Mutating a minibinder against a Halapricum ArsR-family regulator

The target was a putative ArsR-family transcriptional regulator from Halapricum.

Target sequence: MREPIMDECLQLLADGRRRRVIRCLQAAGETTVEDLTVRLLADSPDNSREKIHAELHHTHLPKLQSYGIVEYDRDSGAVQYHAHDGLEQVMDSLPVQTIVPPVKAGNR

Starting binder sequence: EEEEEEELEEEDDAELIRALRRIRRSLRRFAREGGDDFDAFLDKFRGTPYERLARTLYRMYMRNR

Computed backbone of the complex, before any changes:
């Protein structure tokens, strides 16, 4: 299990939206795909609700589920977070810039 | 493949990926050479935003050897 954690970090943490999903789940523990969509839309106002929902439904939640990070019930939209000590420690160690939304008008 | 894209708006994503790959490479080299010089490993990341991440991954790697 040692080497998979490094490769899993690369796969899971390479996408900024997926990092924000994980952060939201750490805070809530249980939520819905609709709630996650609203939260992510606030971070990316240039994106449509439909686009963000589709990304969550087809890409982010399935990938997180394949690593055992979430349980996603496609019928109800329920999303349950399963905390893993290793993932939690890595998330706590990330630079703040990789978790908060980037600046909208420039990099200052 | 689809299209050429010039959007590097996710500069933080690219930077994080490079840091993770560098940490992984350094850990694998460190393990192959039988090193246990923690400070020498961290020297590459000291003073960067990724020093804490490197420290965490090193400790996790050593706990699970």
């Amino acid at each position: 299990m040692r080497e998979p954690i490094m490769d899993e970090c690369l796969q899971l943490l390479a996408d900024g939206r997926r990092r924000r999903v994980i952060r939201c789940l750490q805070a809530a523990g249980e939520t819905t795909v609709e709630d996650l969509t609203v939260r992510l839309l606030a971070d990316s106002p240039d994106n449509s609700r439909e686009k963000i929902h589709a990304e969550l439904h087809h890409t982010h939640l399935p990938k997180l589920q394949s690593y055992g990070i979430v349980e996603y019930d496609r019928d109800s939209g329920a999303v349950q977070y399963h905390a893993h000590d290793g993932l939690e420690q890595v998330m706590d160690s990330l630079p703040v810039q990789t978790i908060v939304p980037p600046v909208k008008a420039g990099n200052r | 493949e689809e299209e050429e894209e010039e959007e590097l708006e996710e500069e933080d994503d690219a930077e994080l990926i490079r840091a993770l790959r560098r940490i992984r490479r350094s850990l694998r080299r460190f393990a192959r050479e039988g090193g246990d010089d923690f400070d020498a490993f961290l020297d590459k990341f000291r003073g960067t935003p990724y020093e804490r991440l490197a420290r965490t991954l090193y400790r996790m790697y050593m706990r699970n050897r």

All structures and binding outcomes described here were computed, and none was measured.

1. The first variant combined D13N in binder helix 1 with L53H in helix 3. D13 had formed a salt bridge with target R19, hydrogen-bonded to the target's G16 backbone and touched its D15, while L53 lay against target S93 and L94. The pair scored far below the starting design, which remained the running best. No reliable pose emerged. Losing the charge pair or putting a polar ring in a hydrophobic contact could each have been responsible.

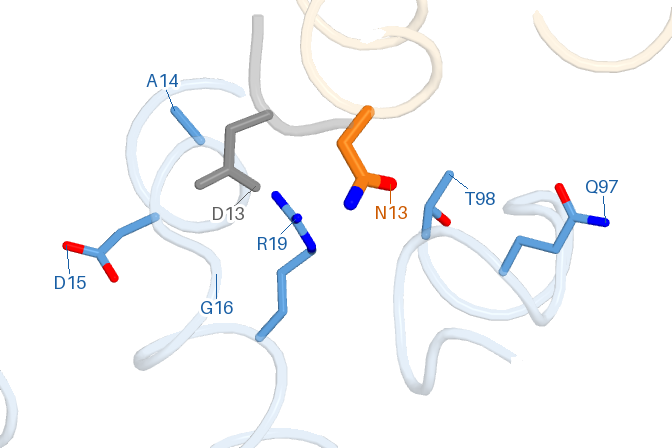
Binder mutation D13N, with the old side chain gray, the new one orange, and target residues including D15, G16 and R19 blue. The close-ups each come from a single predicted structure, whose polar contacts are dashed; only those that persist from model to model count as bonds in the text.

2. L20M changed a helix 1 residue resting on target L10, and M60L a helix 3 residue against target G86 and V90. Together they were predicted to be beneficial and became the running best. In a shifted pose, M20 still met target L10 and L60 kept only target G86. Binder Y61 gained target M6, while binder R21 left target L10. The helices may have seated better, though neither mutation could be credited alone.

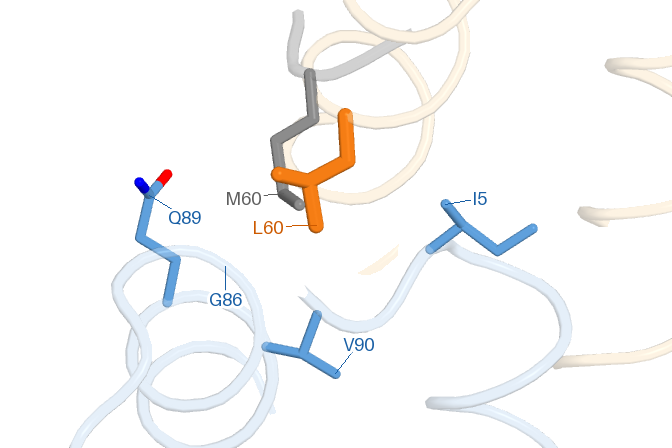
Binder mutation M60L beside target I5, G86, Q89 and V90.

3. L27I altered a helix 1 leucine that leaned on target M6. This variant scored above the running best and replaced it. I27 only grazed that methionine, but binder L57 gained target V90, and binder L60 traded target G86 for I5 and M6. The benefit seemed indirect, with the β-branched side chain perhaps letting helix 3 pack more closely.

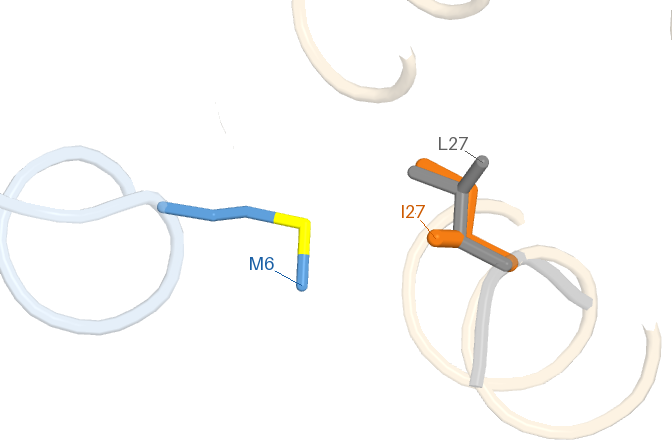
Binder mutation L27I with target M6.

4. Next came R24N in helix 1 and R52Y in helix 3. R24 had paired with target D7 and lain across target M6 and L10, and R52 had touched target S93. The combination was predicted to be deleterious and was dropped. Y52 kept the serine contact, but N24 reached only target M6, and in the shifted pose binder R28 also lost its salt bridge to target D7. Leaving that aspartate without its arginines was a plausible cost, as was binder L57 parting from target L10 and V90.

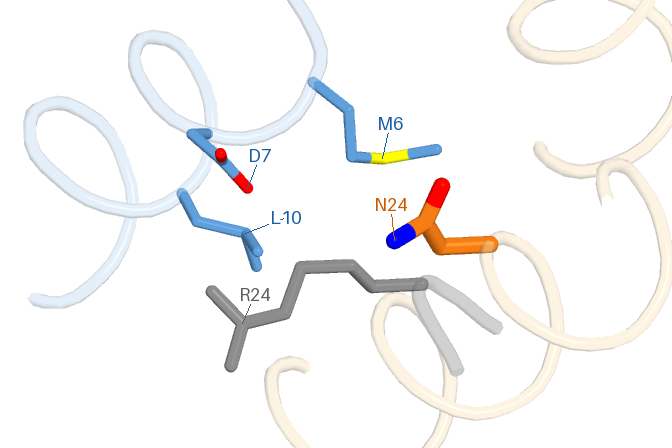
Binder mutation R24N near target M6, D7 and L10.

5. This variant carried I17L, Y50M, L53M and L60I. I17 in helix 1 had brushed target A14, and the loop residue Y50 had rested on target P95. In helix 3, L53 had met target S93 and L94, and L60 target I5, M6 and C9. The set scored below the running best and was not kept. L17 sat closer to the alanine, M50 stayed on the proline, and I60 touched target I5 and G86. However, M53 hardly reached its partners, the pose moved, binder T56 lost its hydrogen bond to target S93, and binder P49 left target P95. A looser hold on that stretch of the target probably outweighed any gain.

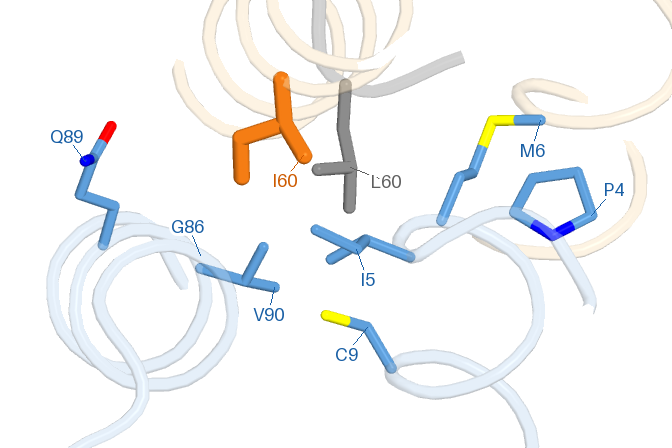
Binder mutation L60I among target residues including I5, M6, C9 and G86.

6. R28Y replaced a helix 1 arginine that formed a salt bridge with target D7. The mutation was predicted to be neutral, and the running best stood. Y28 hydrogen-bonded to the same aspartate and lay against both it and target M6, apparently a fair exchange for the charge pair.

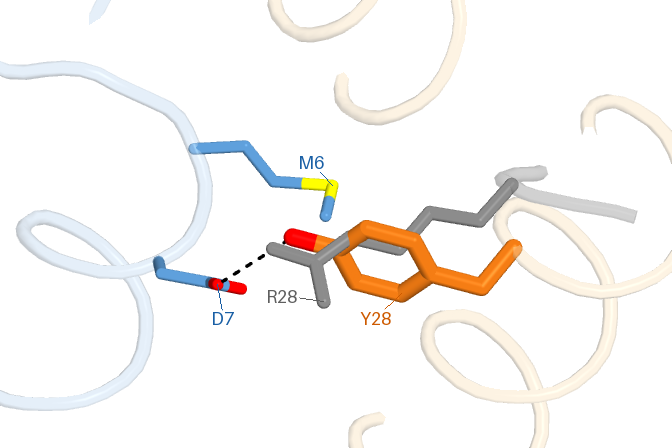
Binder mutation R28Y with target M6 and D7.

7. M20K was paired with T56N. M20 had covered target L10, while T56 in helix 3 had touched target Q89 and V90 and hydrogen-bonded to target S93. Scoring far below the running best, the variant was discarded. It gave no trustworthy pose to inspect. A lysine charge on a hydrophobic patch would be expected to be costly, but losing the threonine's fit may also have mattered.

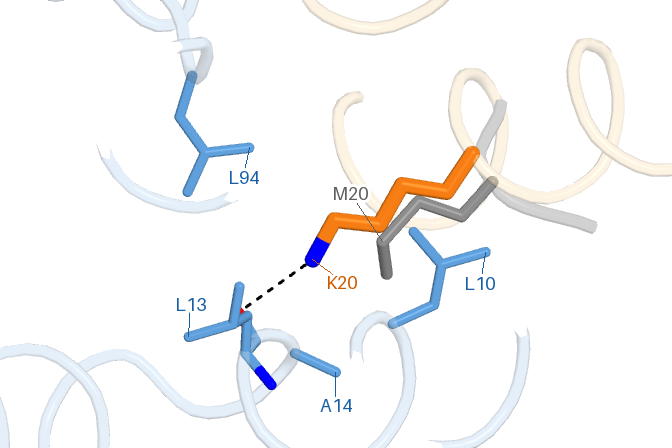
Binder mutation M20K with target L10, L13, A14 and L94.

8. D13G and N64I lay at opposite ends of the interface, where D13 paired with target R19 and N64, late in helix 3, touched target I5. They were predicted to be deleterious and were left behind. G13 scarcely reached the arginine, and I64 found no stable partner. Binder L57 also lost target L10 and V90. The missing salt bridge was a likely contributor, consistent with the first variant, although neither variant isolated it.

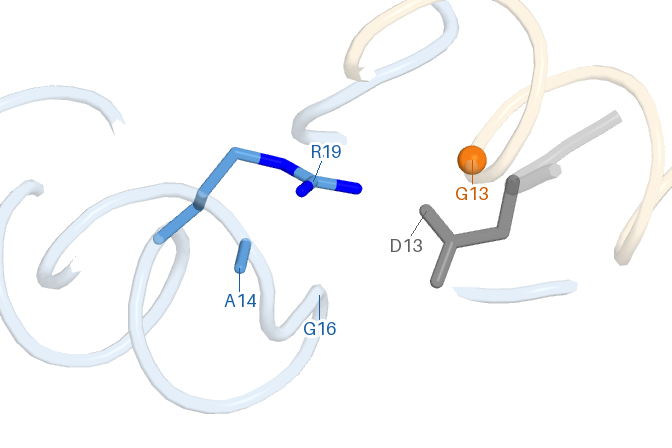
Binder mutation D13G near target A14, G16 and R19.

9. I27F enlarged a residue that just reached target M6, and R52N shortened one lying on target S93. The result scored far below the running best, which was retained. F27 made fuller contact with the methionine, while N52 only skimmed the serine. Binder L57 lost target L10 and V90, and binder L60 lost target M6, so the ring may have crowded helix 3 off its partners, though R52N could have shared the blame.

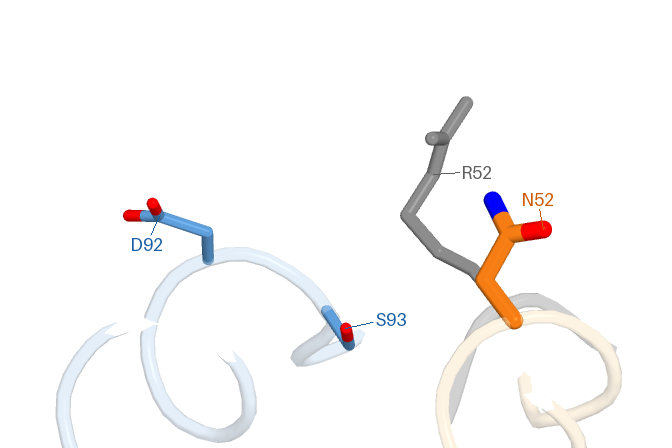
Binder mutation R52N beside target D92 and S93.

10. L16H, R28M, R52S and L57I were made together. L16 in helix 1 had contacted target R19, L94 and T98, and L57 in helix 3 target M6, L10 and V90. R28 had paired with target D7, and R52 had touched target S93. The prediction was strongly deleterious, and none was carried forward. With no dependable pose the cause stayed uncertain, but disturbing both well-packed leucines, one with a polar ring, was a reasonable suspect.

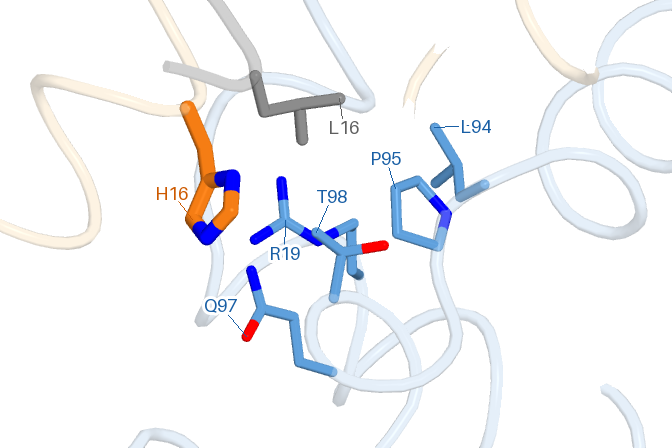
Binder mutation L16H among target residues including R19, L94 and T98.

11. E9A changed a helix 1 residue with no lasting target contact, and L60M restored methionine where leucine met target I5, M6 and C9. This variant scored about level with the running best and was not adopted. M60 touched target M6, C9, G86 and V90, while binder N64 lost target I5 and A9 stayed unengaged. Position 60 seemed to accept either side chain, hinting that L20M had mattered in the second variant.

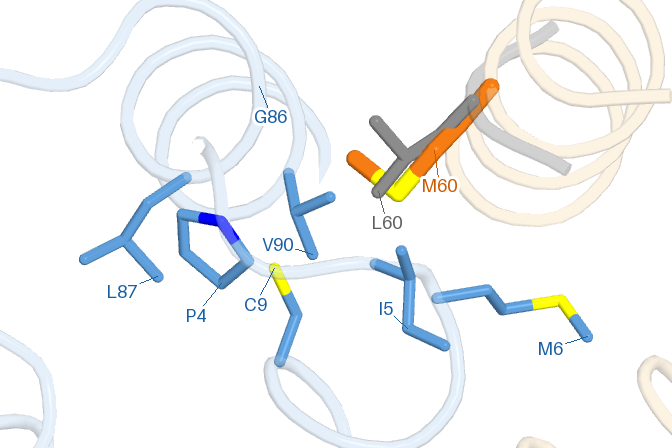
Binder mutation L60M with target residues including M6, C9, G86 and V90.

12. E7Y, E10L and E15Q replaced helix 1 glutamates that had no steady partner on the target, and N64E changed the residue against target I5. The set was predicted to be beneficial and became the running best. E64 lay against target P4 and I5 and hydrogen-bonded to the latter's backbone. As the pose shifted, binder Y61 gained target P4, and binder L60 exchanged target M6 for G86. A carboxylate suits the exposed backbone amides at the start of a helix, which might explain the gain. The other new residues stayed off the target, but could have acted through charge or helix stability.

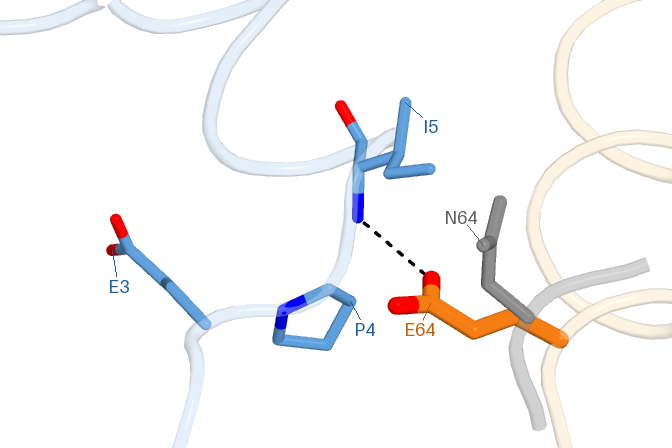
Binder mutation N64E beside target E3, P4 and I5.

13. E1D shortened the binder's N-terminal residue, which made no consistent contact with the target. It was predicted to be neutral and was not kept. D1 was equally unengaged, so little change was to be expected from a swap that preserved the charge.

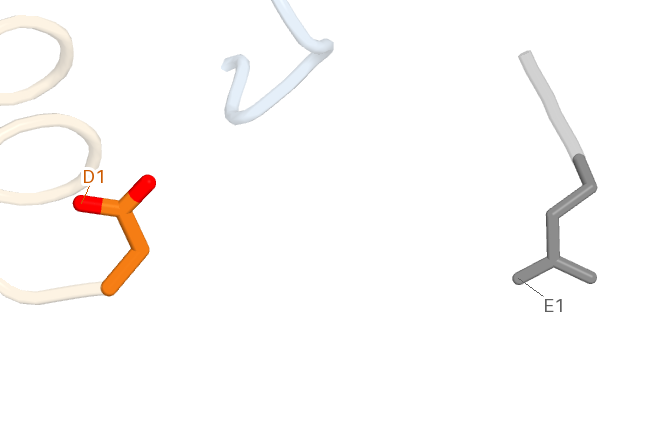
Binder mutation E1D, with the old binder laid onto the new pose and no target residue near enough to draw.

14. I17V trimmed a side chain that lightly touched target A14. The variant scored about the same as the running best, which stayed in place. V17 settled more fully on the alanine, suggesting that either β-branched residue could serve there.

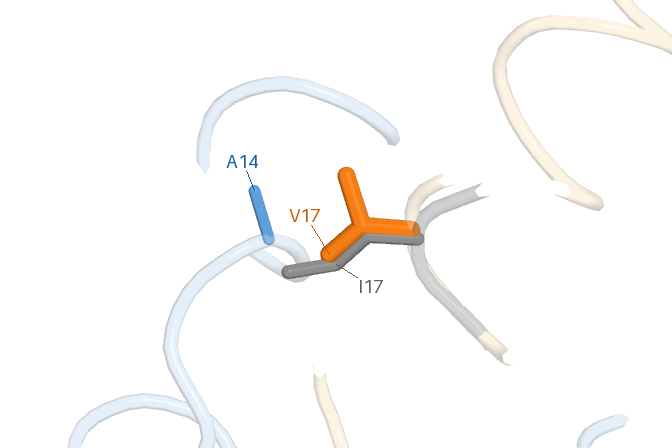
Binder mutation I17V with target A14.

15. R28Y returned, now with F38L in helix 2. R28 had been touching target M6 as well as pairing with target D7, whereas F38 had no stable target contact. The pair scored above the running best and took its place. Y28 again lay on both target residues and hydrogen-bonded to the aspartate, L38 stayed out of the interface, and binder R52 left target S93. Since R28Y alone had been neutral earlier, the gain may have come from F38L adjusting the binder's own packing, or from tyrosine suiting the newer background. The contacts did not settle which.

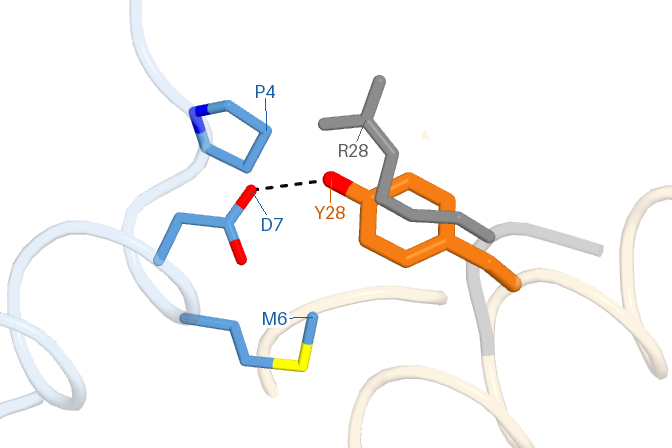
Binder mutation R28Y near target P4, M6 and D7.

16. I17V was tried again, with I17 now resting fully on target A14. Once more the prediction was neutral, and isoleucine stayed. V17 held the same contact, while the pose shifted and binder R52 regained target S93. The extra carbon of isoleucine apparently added little.

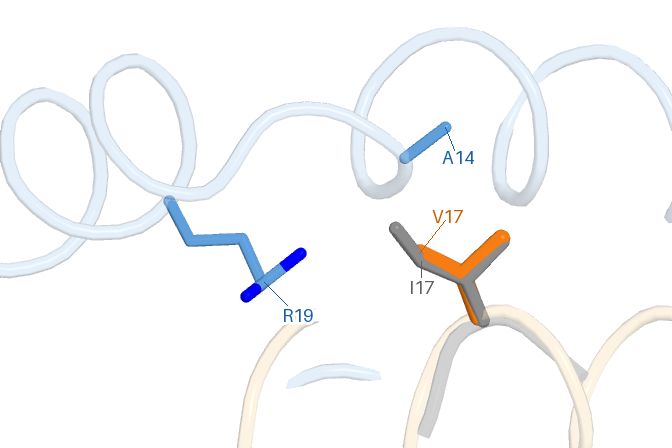
Binder mutation I17V with target A14 and R19.

17. L8E altered a helix 1 residue lacking a steady target contact, and Y50F removed the hydroxyl from the ring on target P95. Predicted to be neutral, they left the running best unchanged. E8 found no partner and F50 kept the proline contact, which suggested that the ring mattered more than its hydroxyl.

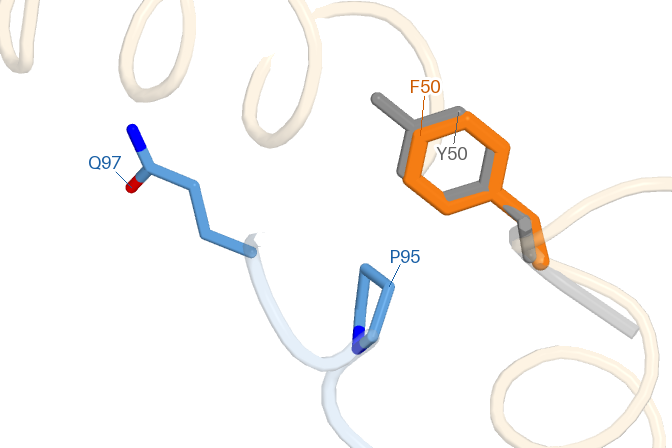
Binder mutation Y50F beside target P95 and Q97.

The best design overall was variant 15, which scored far above the start and had a confidently predicted interface. It carried E7Y, E10L, E15Q, L20M, L27I, R28Y, F38L, M60L and N64E.

Final binder sequence: EEEEEEYLELEDDAQLIRAMRRIRRSIYRFAREGGDDLDAFLDKFRGTPYERLARTLYRLYMRER

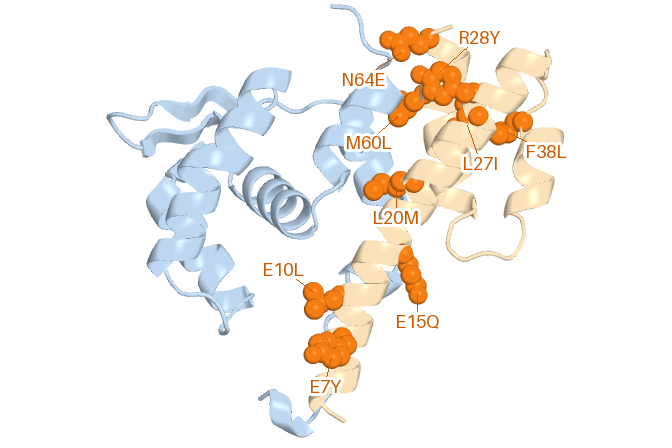
The whole final complex, with the target pale blue, the binder pale orange and the side chains that differ from the start as orange spheres.

The predictions favored a hydrophobic face built from binder helices 1 and 3. At its center, M20 covered target L10 and L13, I27 met target M6, and L57 spanned target M6, L10 and V90. Binder L16 and L53 shared target L94. Isoleucine was preferred to leucine at binder position 27, the only gain traced to a single mutation. There was more freedom at binder positions 17 (isoleucine or valine on target A14), 50 (tyrosine or phenylalanine on target P95) and 60 (leucine or methionine near target G86).

Around that face, the favored designs supplied polar partners: D13 for target R19, R24 and either tyrosine or arginine at 28 for target D7, and T56 for target S93. Binder E64 met the backbone of target I5, with binder Y61 alongside on target P4 and M6. The predictions disfavored variants that removed the charge at binder position 13 or 24, put polar or charged residues at 16, 20 or 53, or placed a bulky ring at 27, although each of those changes was tested only alongside other mutations.